The target is 5-formyltetrahydrofolate cyclo-ligase from Actinomycetota.

Target sequence: MGNDGLVDELGAAGVGGKALLRSRIRAERRQRPAAERAVAGALMAGHAPDLPLPARLDGCFVTCFMSLPTEPDTAALIESLRARGASVLVPRVAGPHLDWVELAPSTQMTSGPFGIREPLGDSVGRDGAPLAQCLALFLPALAIDERGYRLGQGGGFYDRALADLPSHRNGGPIRIAVVFADEVLDRVPIDEHDCRVDLALTEAGIRRFDG

Starting minibinder sequence: GENLTPEEKRERADREIPKLEKEFSRKFSALMDRLVKVLNNKSLSIKEKEEHAEEFDKEDLPIFLEFQKGLFKALE

All complexes described here are computed models, and every binding outcome is predicted from them rather than measured.

The first design mutates the starting binder with E21I and Q68F. Binder E21 lies against target P113 and forms a salt bridge with target R117, while Q68 only grazes target V93. By the model, this design is far less likely to bind, so the starting sequence remains the baseline. No reliable complex emerges. Losing the charge pair may contribute, but the two mutations cannot be separated.

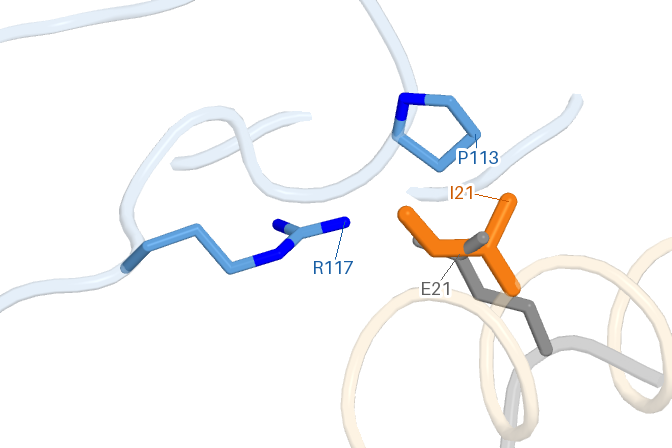
E21I, overlaid on the baseline pose near target P113 and R117, with the old side chain gray, the new one orange and target residues blue. Here and below, any dashes link polar atoms that lie close in one sampled model; the description keeps to bonds found in a majority of the models.

The next design combines L35V, A53I and F64Q. L35 contacts target S23, A53 sits on the target helix at A19 and L20, and F64 meets target loop residues L68 and Q153. The result is superior by the score and becomes the baseline. All three positions keep their partners, Q64 adds a hydrogen bond to target Q153, and binder M32 reaches target A27, although binder E50 loses contacts with target G17 and L20. Smaller side chains at 35 and 64 may let the helices settle better.

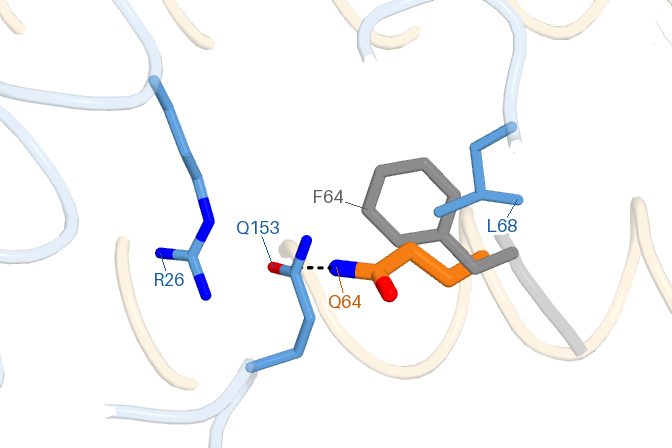
F64Q with target R26, L68 and Q153.

S29D and N40H alter a serine whose backbone hydrogen-bonds to target R30 and an asparagine with no lasting target contact. The predicted likelihood of binding is about the same, and the baseline is kept. D29 retains the backbone bond, which needs no particular side chain, and H40 merely brushes target L6.

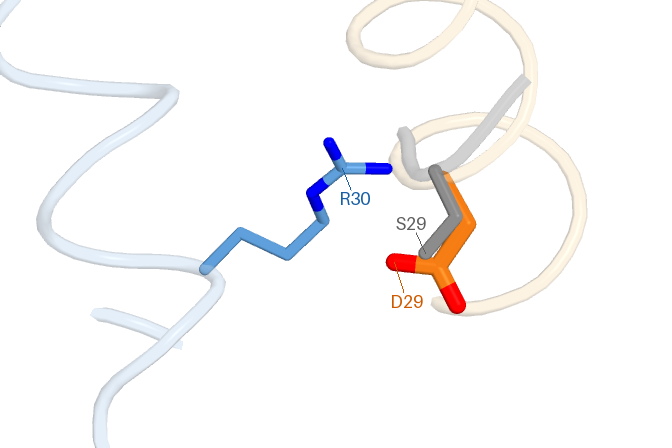
S29D beside target R30.

V35T, I53W and F67Y come together. In the baseline, V35 touches target S23, I53 touches target A19 and L20, and F67 rests on target L68, P69 and F114. This design is far inferior by the score and is set aside. The model cannot place it with confidence. Tryptophan may be too bulky to fit against the target helix, though the hydroxyls added at 35 and 67 could also be costly.

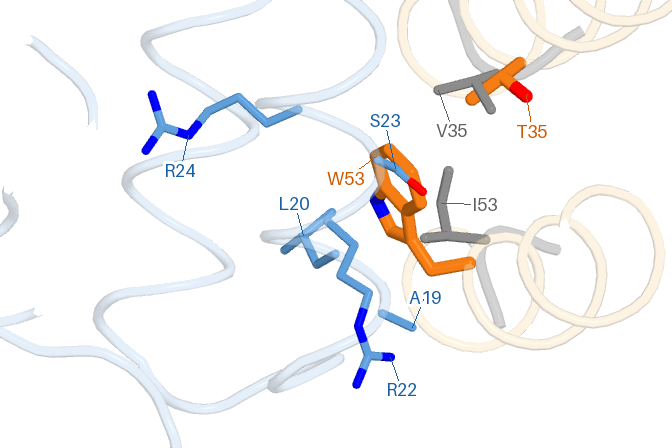
I53W and V35T, overlaid on the baseline pose, with target A19, L20, R22, S23 and R24.

Another design carries I17L, E50R and F72L. I17 contacts target F114 and R117, E50 contacts target V15 and hydrogen-bonds to the target backbone at G16, and F72 lies against target M66, R92 and L120. Binding is less likely by the model, so the baseline stands. L17 loses target F114, R50 loses the backbone bond and L72 loses target M66, while binder A13 and V35 also shed contacts. The cost may come from this thinning across the interface.

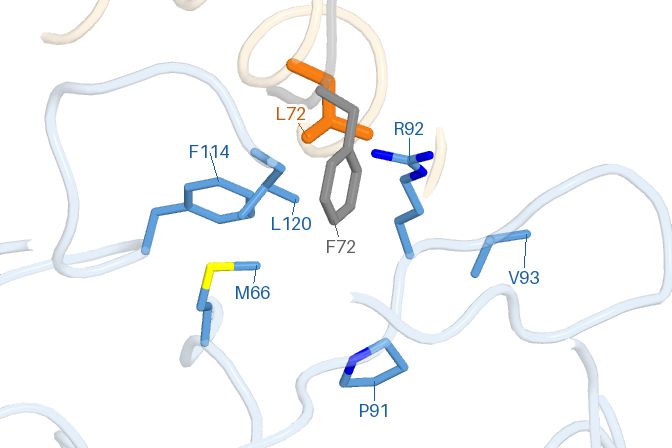
F72L among target M66, P91, R92, V93, F114 and L120.

S25L and L71M replace a serine with no stable partner and a leucine that touches target F114. The model rates this design more likely to bind, and both mutations are carried forward. L25 now rests on target P69, and M71 reaches target M66. Binder F24, S29 and F72 also gain contacts with target L68, R30 and P91, respectively. Better nonpolar coverage of the target loop from M66 to P69 is a plausible reason.

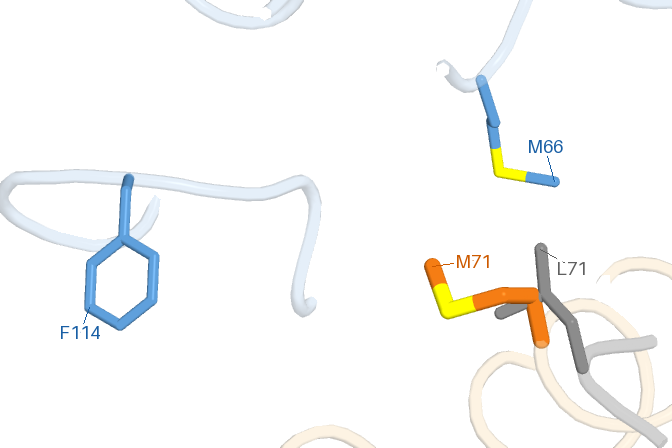
L71M with target M66 and F114.

A13V, E50A and F67L follow. A13 is only marginally in contact with target R117, E50 leans on target V15, and F67 covers target L68 and P69. By the score the design is comparable to the baseline, which is retained. V13 makes fuller contact with target R117, A50 skims target V15 and L20, and L67 keeps only target P69. Small gains and losses may cancel.

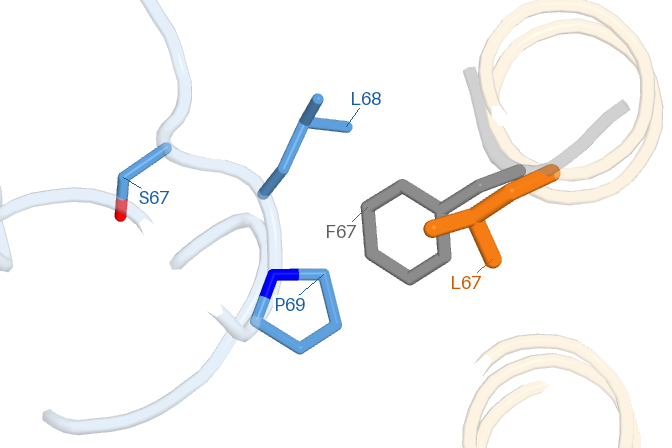
F67L with target S67, L68 and P69.

I53A alone restores the starting residue where isoleucine touches target A19, L20 and S23. Superior by the score, this design becomes the baseline. A53 still contacts target A19 and L20. Around it, binder L39 gains target R24, K49 gains target L20, and E50 hydrogen-bonds to the target backbone at G17. A small side chain probably lets the binder sit closer to the target helix, which suggests that the earlier gain with L35V and F64Q came despite A53I.

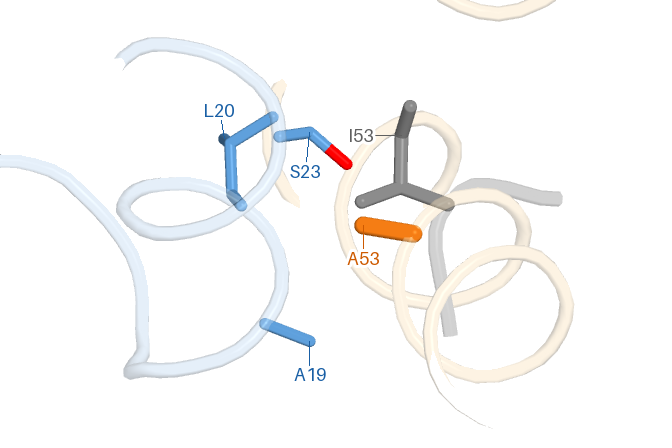
I53A facing target A19, L20 and S23.

The next mutations are D14A, N41D and M71L. D14 forms a salt bridge with target R117, N41 sits in a binder loop without a regular partner, and M71 touches target M66. The model finds binding about as likely as before, and none is kept. A14 gives up the salt bridge, D41 stays unengaged, and L71 still reaches target M66. The bridge thus appears dispensable, and the tolerance for leucine hints that S25L mattered more than L71M.

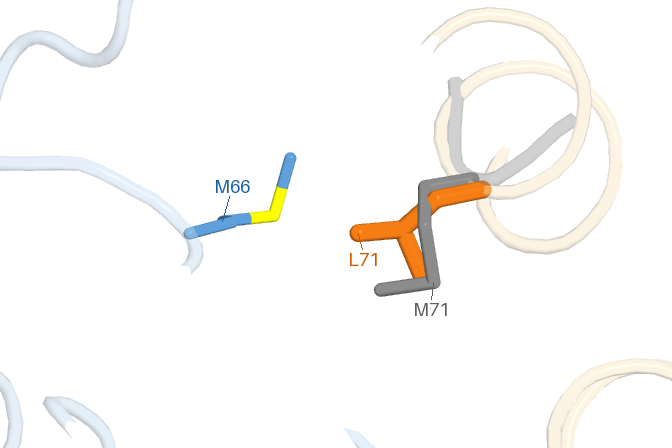
M71L beside target M66.

F24R and F67Q replace two phenylalanines, one from each binder helix, that both lie on target L68 and P69. The design is far less likely to bind, by the model, and is dropped. It yields no dependable bound arrangement. Leucine and proline offer a nonpolar surface, so charged and polar replacements probably dismantle a central hydrophobic contact.

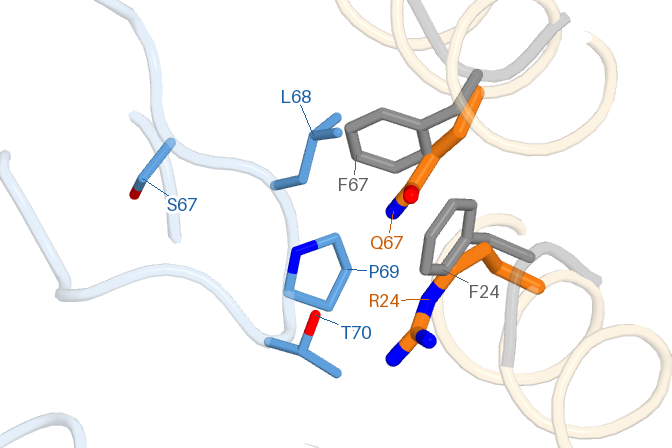
F67Q and F24R, overlaid on the baseline pose, with target S67, L68, P69 and T70.

F24I, S29W and M32Y all fall in the first binder helix. F24 contacts target L68 and P69, S29 hydrogen-bonds to target R30, and M32 lies along target R26, A27 and R30. The score marks this design as inferior, leaving the baseline in place. W29 leans on target R30 and T70, but the hydrogen bonds from 29 and 32 disappear and Y32 misses target A27. I24 disengages, and binder F28 loses target R26 and R30. Both the missing ring at 24 and the added bulk nearby may be responsible.

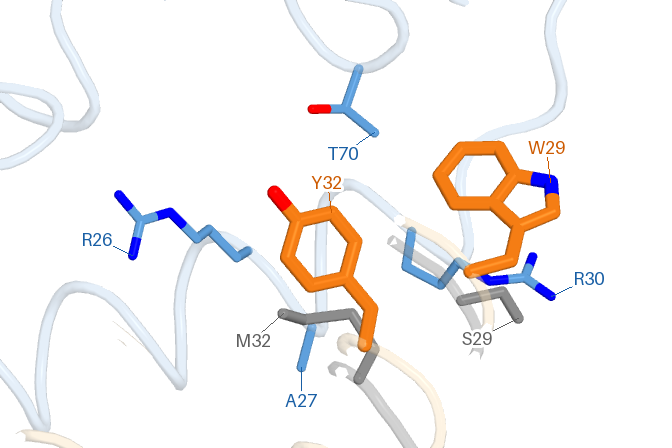
M32Y and S29W with target R26, A27, R30 and T70.

A further design introduces R10E, E21Y and D60W. R10 hydrogen-bonds to the target backbone at Q108, E21 touches target P69, and D60 pairs with target R26. Predicted binding is essentially unchanged, so the baseline stays. Y21 adds packing and a hydrogen bond to the backbone of target F114. W60 spans target R26, L68 and Q153, hydrogen-bonding to the last. These gains may be offset by the loss of the salt bridge and of the hydrogen bonds from binder R10 and Q64.

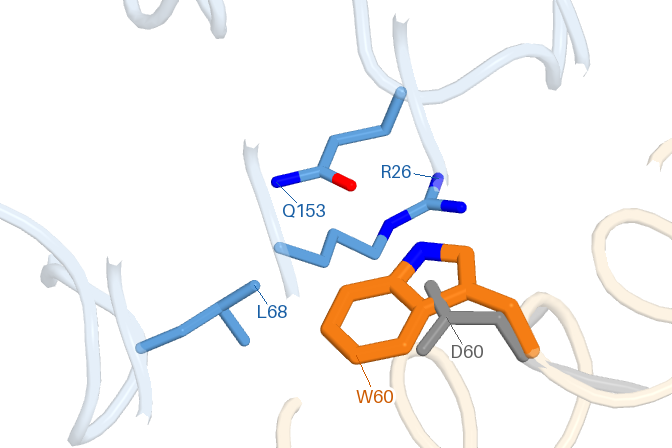
D60W with target R26, L68 and Q153.

A13I, S29T and L75H change an alanine against target R117, a serine bonded to target R30, and a leucine among target M66, R117 and L120. The design is level with the baseline by the score and is not adopted. I13 and T29 keep their partners. H75 loses target R117 but hydrogen-bonds to the target backbone at I116 and, through its own backbone, at L120, in what seems an even exchange.

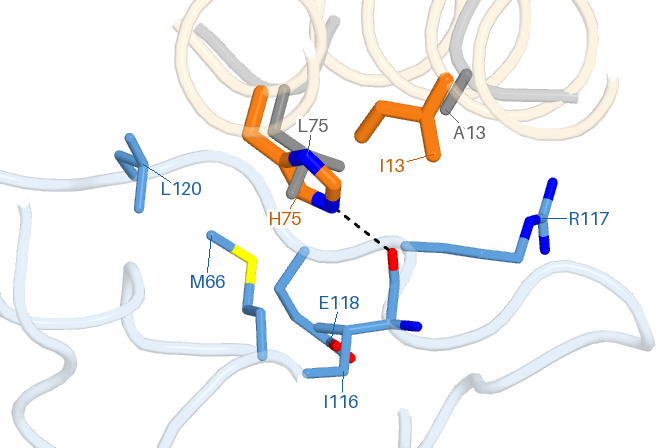
L75H and A13I with target M66, I116, R117, E118 and L120.

F72A and L75M lie near the binder's C terminus. F72 nestles among target M66, V90, P91, R92, V101 and L120, and L75 meets target M66, R117 and L120. By the model, binding is about equally likely, and the baseline is unchanged. A72 keeps only target R92, while M75 holds target M66 and L120, with a backbone hydrogen bond to the latter. Binder L61 and L65 gain target G155 and F157, but the contacts do not fully explain why losing the ring costs so little.

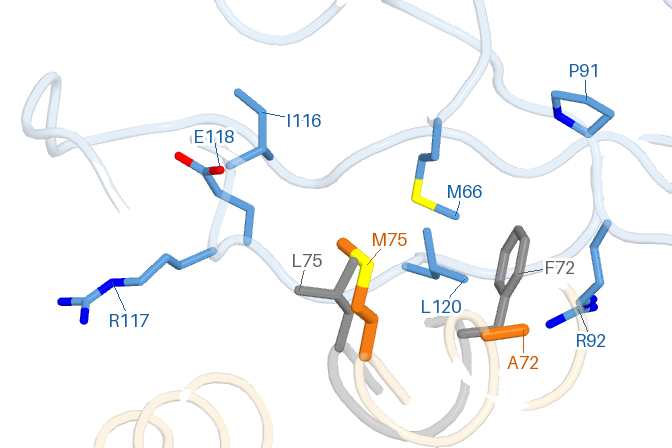
L75M and F72A with target M66, P91, R92, I116, R117, E118 and L120.

L25W, S29D and V35H affect residues that contact target P69, R30 and S23, respectively. This design is less likely to bind, by the model, and is not kept. W25 extends to target T70, D29 forms a salt bridge with target R30, and H35 hydrogen-bonds to target S23, yet binder F24 shifts off target L68. Since S29D was tolerated earlier, bulk at 25 or 35 is the likelier cause.

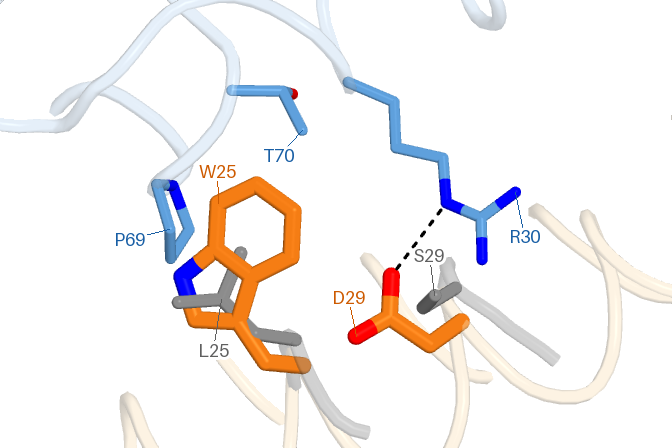
L25W and S29D with target R30, P69 and T70.

Q64L alone replaces a glutamine that contacts target L68 and hydrogen-bonds to target Q153. The two designs are about equivalent by the score, and glutamine stays. L64 touches the same residues without the hydrogen bond, which therefore seems to add little.

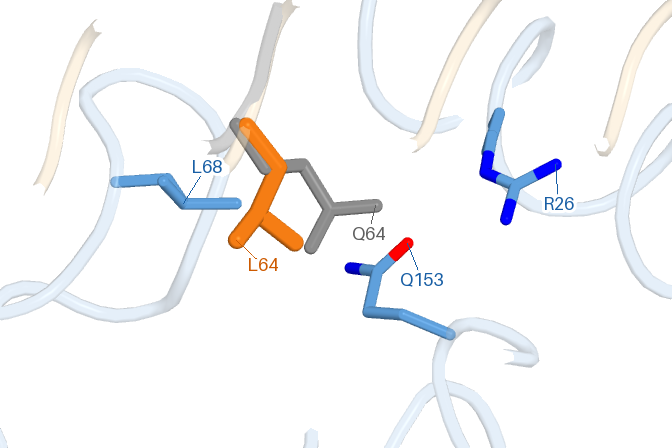
Q64L with target R26, L68 and Q153.

E54R and E76F replace one glutamate resting on target A19 and another, at the chain's end, that scarcely reaches target L120. The modeled likelihood of binding hardly moves, and the baseline holds. R54 still contacts target A19, suggesting that charge matters little there. F76 finds target L103, perhaps balancing contacts lost by binder D14 and L75.

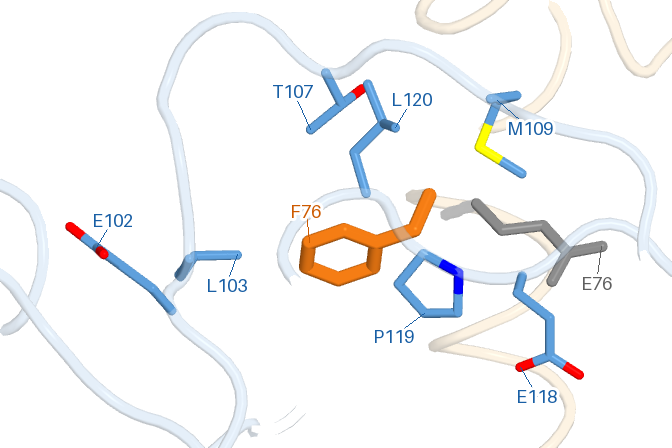
E76F with target E102, L103, T107, M109, E118, P119 and L120.

A53L, Q64I and M71L alter residues lying against target A19 and L20, target L68 and Q153, and target M66, respectively. The combination is inferior by the score and is discarded. L53 additionally touches target S23, binder K49 loses target L20, I64 packs without the hydrogen bond, and L71 keeps its partner. Leucine was tolerated at 64 and 71, so crowding at 53 is the probable cause, as with isoleucine there.

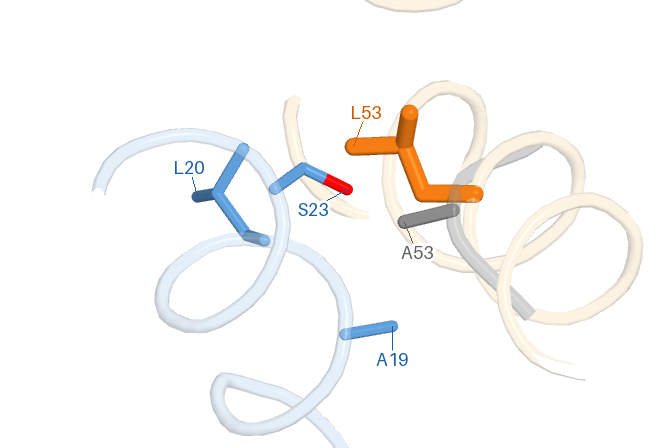
A53L facing target A19, L20 and S23.

The best design overall is the baseline reached with I53A, which differs from the start by S25L, L35V, F64Q and L71M. By the model it is far more likely to bind than the start, and its interface is confidently predicted.

Final sequence: GENLTPEEKRERADREIPKLEKEFLRKFSALMDRVVKVLNNKSLSIKEKEEHAEEFDKEDLPIQLEFQKGMFKALE

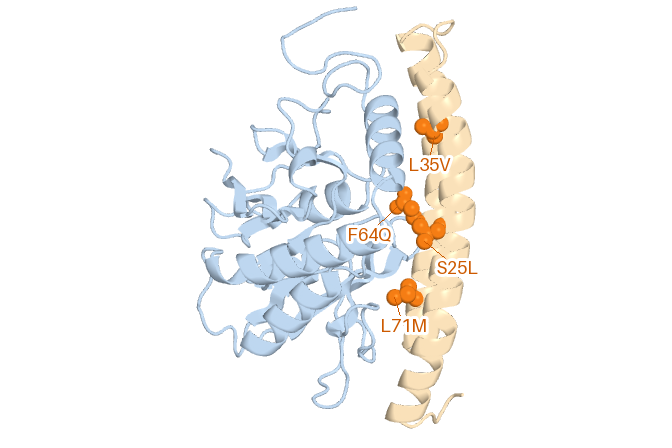
The final complex, with the target pale blue, the binder pale orange and side chains that differ from the start as orange spheres.

The predictions favor a binder that covers target L68 and P69 with nonpolar side chains: phenylalanine at 24, leucine at 25 and phenylalanine, or possibly leucine, at 67. Against the target helix from A19 to S23, they favor alanine at 53, the only gain isolated by a single mutation, and probably a compact residue such as valine at 35. In the best model, binder D33, D57 and D60 pair with the basic patch of target R22, R26 and R30, while binder F28 and M32 lie along target R26 and R30, though none of these is tested alone. Binder position 64 accepts glutamine or leucine and 71 accepts methionine or leucine, and positions 13, 14, 54, 75 and 76 also appear permissive.

The predictions disfavor larger residues at binder position 53, polar replacements at 24 and 67 together, and combinations that put bulky rings at 25, 29, 32 or 35. Extra hydrogen bonds or salt bridges do not reliably improve predicted binding, so the nonpolar contact with the target loop and the close fit against the target helix take priority.